Scientist: What surface does this 70-residue minibinder cover on its target, a beta-hydroxyacyl-ACP dehydratase from Planctomycetota?

Target sequence: MRFALVDAVLERSADRIVTIKQVSLAEEYLQDHFPTFPVLPGVFMLEAMVQAARELTRTPEHPRPVLGQVRALKYGHFVKPGDVLRVEIELVARPGEGEADCKARALVLTPERLASGASGAGPASPPPVAASGRFLLRPPRPLHD

Starting binder: DSYLPQPLIDAIVAILKVISDEQLSKKERERRLYKILKDLDKIEPKGKYKGRVEAQVKFNKALARWLLKQ

Colleague: A largely hydrophobic patch made of aromatic-rich loops, the start of a helix and a strand, with charged residues at its rim. The binder meets it mainly through helices 1 and 3 and nearby loops. All structures and binding outcomes here are computed, not measured.

Scientist: In binder helix 3, L63 touches target V43. What is the predicted binding consequence of L63V?

Colleague: Decline. It is a large one, although valine contacts target P41, V43 and F44. Binder S20 loses its hydrogen bond to target R54, so the shorter, beta-branched side chain may shift how the helices sit.

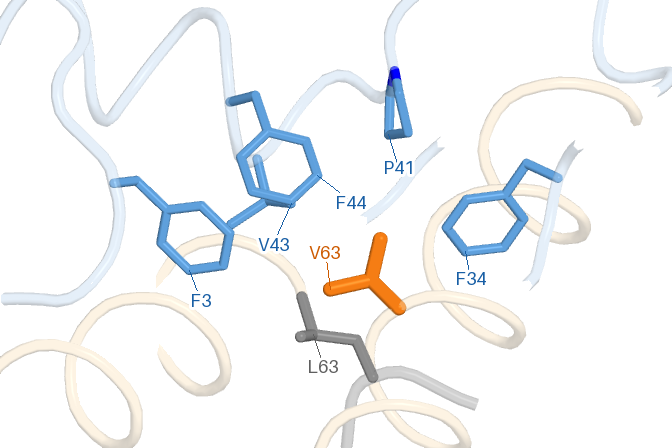
L63V near target P41, V43 and F44, with the old side chain gray, the new orange and target residues blue. The close-ups each come from a single predicted structure, whose polar contacts are dashed; only those that persist from model to model count as bonds in the text.

Scientist: Binder loop residue D21 rests against target V66. How do you rate D21Y?

Colleague: Very harmful to predicted binding. Tyrosine hydrogen-bonds to target D145 instead, while binder K17 leaves target L67 and binder S20 loses its bond to target R54. The ring may pull this segment out of place.

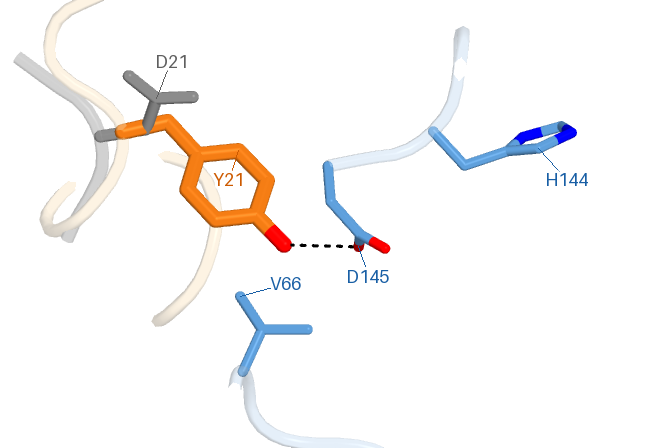
D21Y near target V66, H144 and D145, with the old binder overlaid on the new pose.

Scientist: In binder helix 1, I12 contacts target G42, V43 and Y75. Does I12A improve complementarity?

Colleague: No, modelled binding worsens. Alanine reaches only target V43, and binder S20 loses hydrogen bonds to target R54 and L67. Isoleucine probably supplies the bulk to bridge the target's helix and loop.

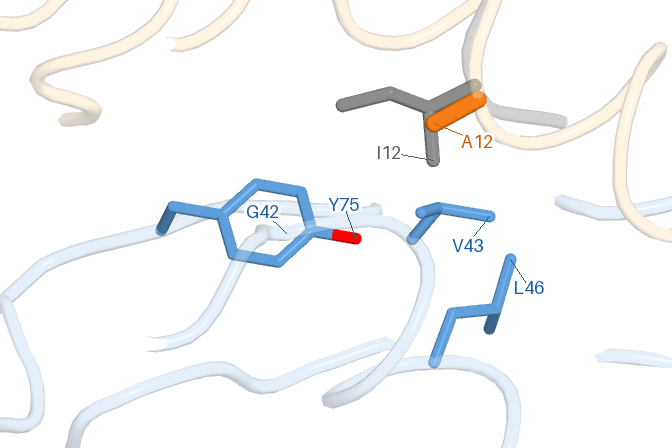
I12A beside target G42, V43 and Y75.

Scientist: Its neighbor, binder V13, touches target V70. A verdict on V13M?

Colleague: Decline. The predicted loss is large, and this candidate cannot be placed reliably on the target. Methionine may be too long, but there are no dependable contacts to confirm that.

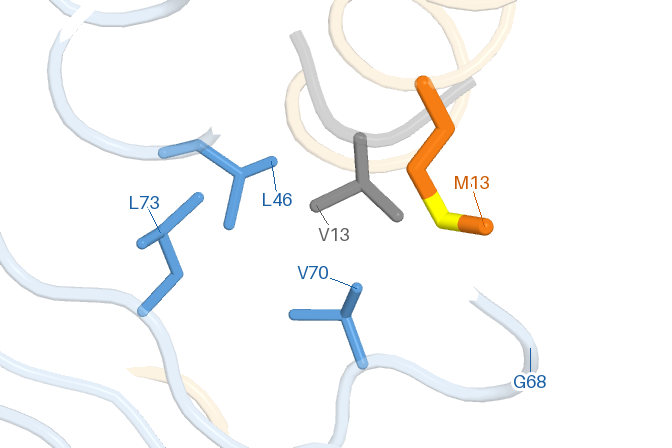
V13M near target L46, V70 and L73.

Scientist: Binder A55, in helix 3, meets target F37. How does A55M rate?

Colleague: Neutral, by prediction. Methionine meets the same ring, so its extra length apparently adds little, even with a new salt bridge from binder E22 to target R2. The starting binder remains the parent sequence, against which candidates are compared.

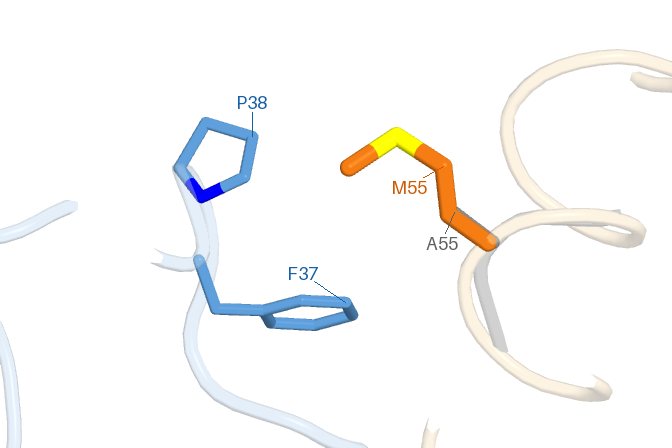
A55M beside target F37 and P38.

Scientist: Binder Q56, also in helix 3, touches target F37 and hydrogen-bonds to the target's G42 backbone. Does Q56D improve the fit?

Colleague: Yes, predicted binding improves, and Q56D joins the parent sequence. Aspartate gives up the ring contact but keeps the hydrogen bond. Target G42 begins a helix, where exposed backbone amides plausibly favor a negative charge.

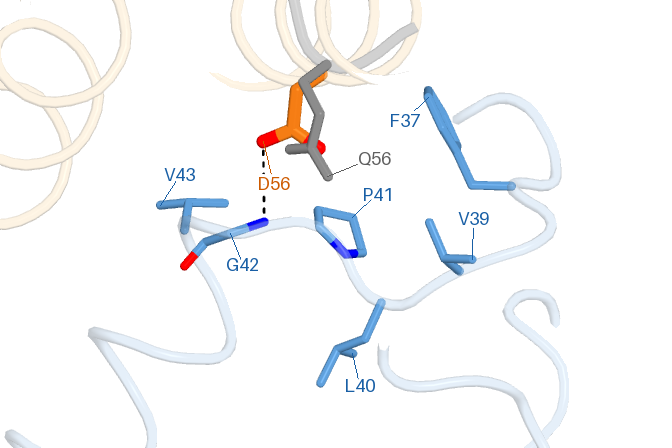
Q56D near target F37, P41 and G42.

Scientist: A turn away, binder R52 now contacts target V39 and F78 and hydrogen-bonds to the target's L40 backbone. Your word for R52Y?

Colleague: Improvement. With that predicted gain, the parent sequence carries R52Y+Q56D. Tyrosine loses the hydrogen bond but retains both hydrophobic partners, which may suit an aromatic ring better than a flexible, charged chain.

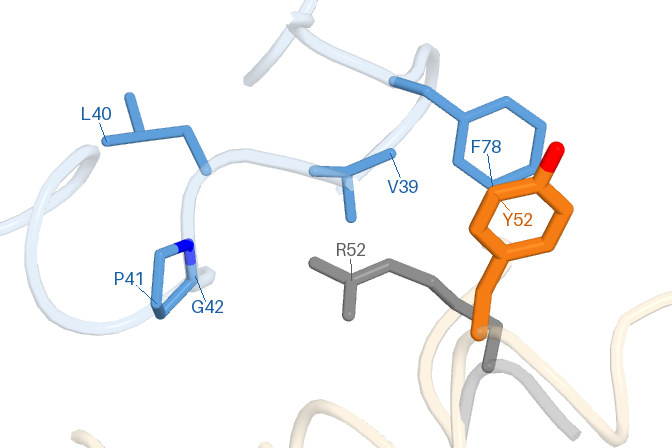
R52Y beside target V39, L40 and F78.

Scientist: Binder Y34, in helix 2, has no consistent target contact. Rate Y34N.

Colleague: Most likely neutral for computed binding, so it is not kept. Asparagine also stays clear of the target, which probably explains this, although binder W66 picks up target M1.

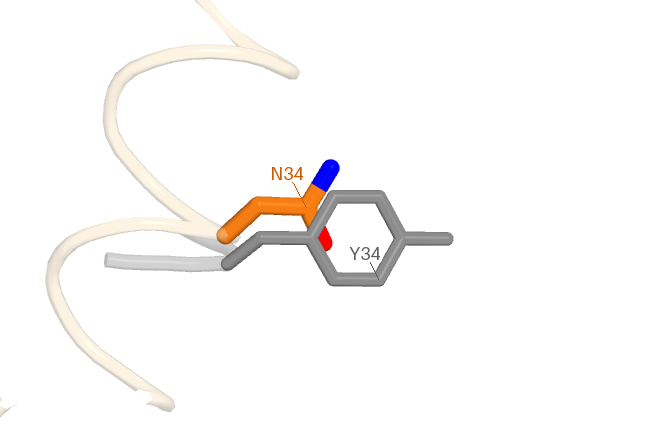
Y34N, with no target residue close enough to draw.

Scientist: Binder A62, in helix 3, lies against target F34. Does A62L improve complementarity?

Colleague: No, predicted binding is essentially unchanged, and alanine stays. Leucine finds only the same ring, so the added bulk seems unnecessary.

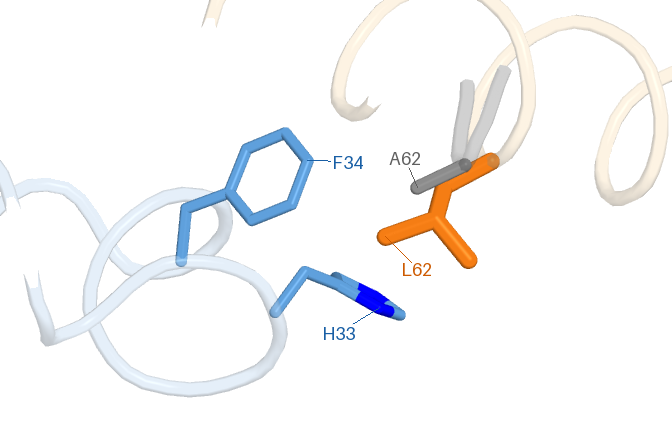
A62L beside target H33 and F34.

Scientist: In the binder's opening loop, L4 touches target Y75. Describe the effect of L4E.

Colleague: None. Predicted binding is similar, so leucine stays. Glutamate still meets that ring, perhaps through its methylene groups. Other contacts shift, including loss of binder D56's bond to target G42, with no evident net cost.

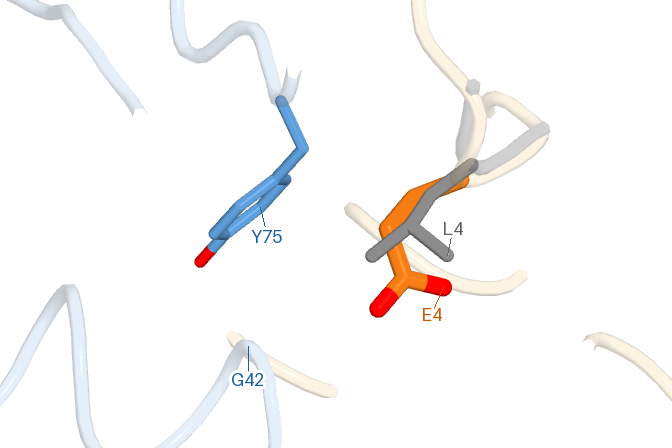
L4E near target G42 and Y75.

Scientist: Binder E28, in helix 2, only grazes target D145. How would you rate E28R?

Colleague: Expected to be neutral, and not carried forward. Arginine contacts and hydrogen-bonds to target H144, but a bond to a presumably mobile tail may be worth little.

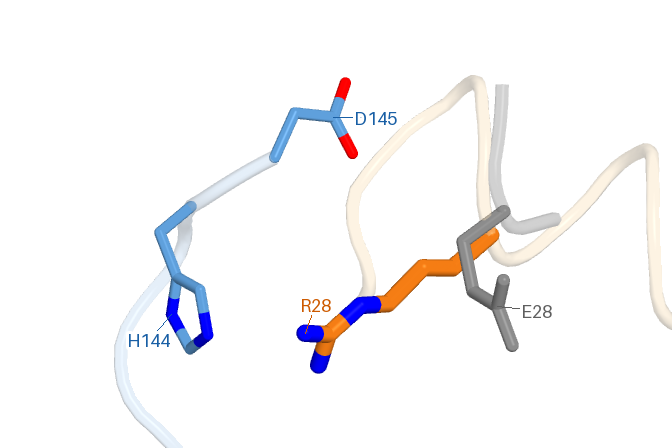
E28R near target H144 and D145.

Scientist: Binder F59, in helix 3, nestles among target F34, P41, V43 and F44. Does F59V fit better?

Colleague: No, computed binding weakens. Valine touches target F37 and P41 but loses the other three partners. It is probably too small to fill this hydrophobic pocket.

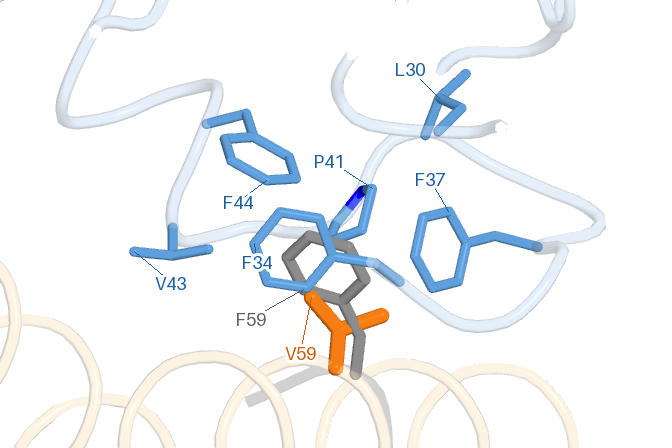
F59V among target F34, F37, P41, V43 and F44.

Scientist: And a verdict on F59Q, replacing the same ring?

Colleague: Decline. This time the predicted drop is large. Glutamine retains target P41 and F44, while binder Y49, A55 and L63 each lose an aromatic contact. Burying a polar amide probably compounds the loss of the ring.

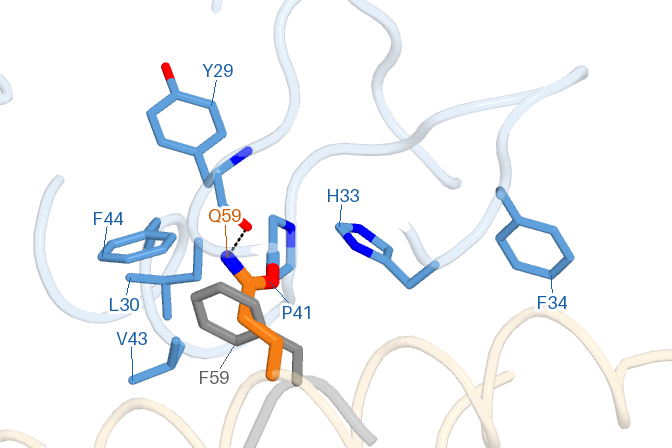
F59Q among target F34, P41, V43 and F44.

Scientist: Binder L16, in helix 1, contacts target V43, L46 and E47. Rate L16A.

Colleague: Beneficial for predicted binding, so it enters the parent sequence. Alanine touches only target L46, but binder I15 now reaches target V43, and binder D21 meets target V66. Binder S20 switches to bonding target R54 through its own backbone. The smaller side chain may let the helix settle more comfortably.

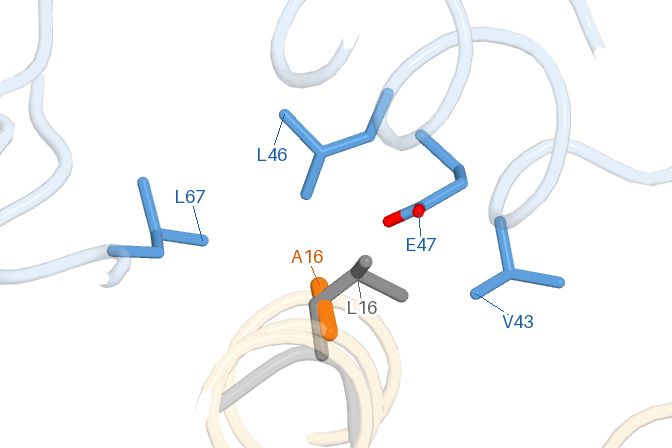
L16A near target V43, L46 and E47.

Scientist: Binder D56 hydrogen-bonds to the target's G42 backbone. Does D56E improve complementarity?

Colleague: No, modelled binding is about the same, so aspartate stays. Glutamate keeps that bond and adds contacts with target F37 and P41. Since it resembles glutamine in size yet performs like aspartate, charge seems to matter more than length.

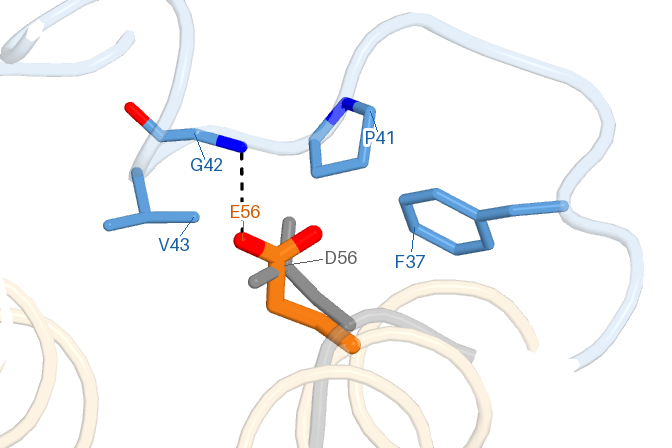
D56E near target F37, P41 and G42.

Scientist: At the binder's amino terminus, D1 brushes target Y75 and G76. What effect does D1A have?

Colleague: None. The prediction is about the same, and the mutation is dropped. Alanine skims those same residues, suggesting this side chain contributes little.

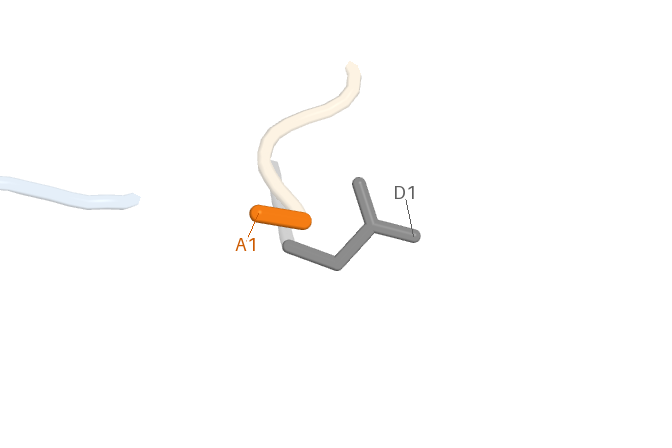
D1A, with no target residue near enough to show.

Scientist: Which candidate is best overall?

Colleague: L16A+R52Y+Q56D, predicted to bind far better than the starting binder, with a confidently modelled interface.

Its sequence: DSYLPQPLIDAIVAIAKVISDEQLSKKERERRLYKILKDLDKIEPKGKYKGYVEADVKFNKALARWLLKQ

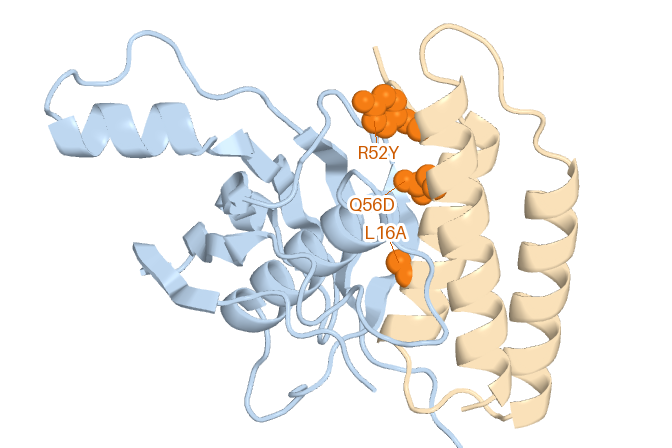
The whole final complex, with the target pale blue, the binder pale orange and the L16A+R52Y+Q56D side chains as orange spheres.

Scientist: So what does this target want from a binder?

Colleague: The predictions favor hydrophobic side chains of the proper size: binder F59 in the pocket around target F34 and F44, binder I12 and L63 against target V43, and binder V13 against target V70. They also favor small alanine at binder position 16, tyrosine at 52 against target V39 and F78, and an acidic residue at binder position 56 facing the target's G42 backbone. Binder Y3 and S20 hydrogen-bond to the target's backbone, though no mutation tests them directly.

On the binder, the predictions argue against shrinking I12, F59 or L63, making position 59 polar, or placing methionine at 13 or tyrosine at 21. Extra bulk at 55 or 62 and the peripheral mutations bring no expected gain, so an added contact alone is a poor guide to a better design.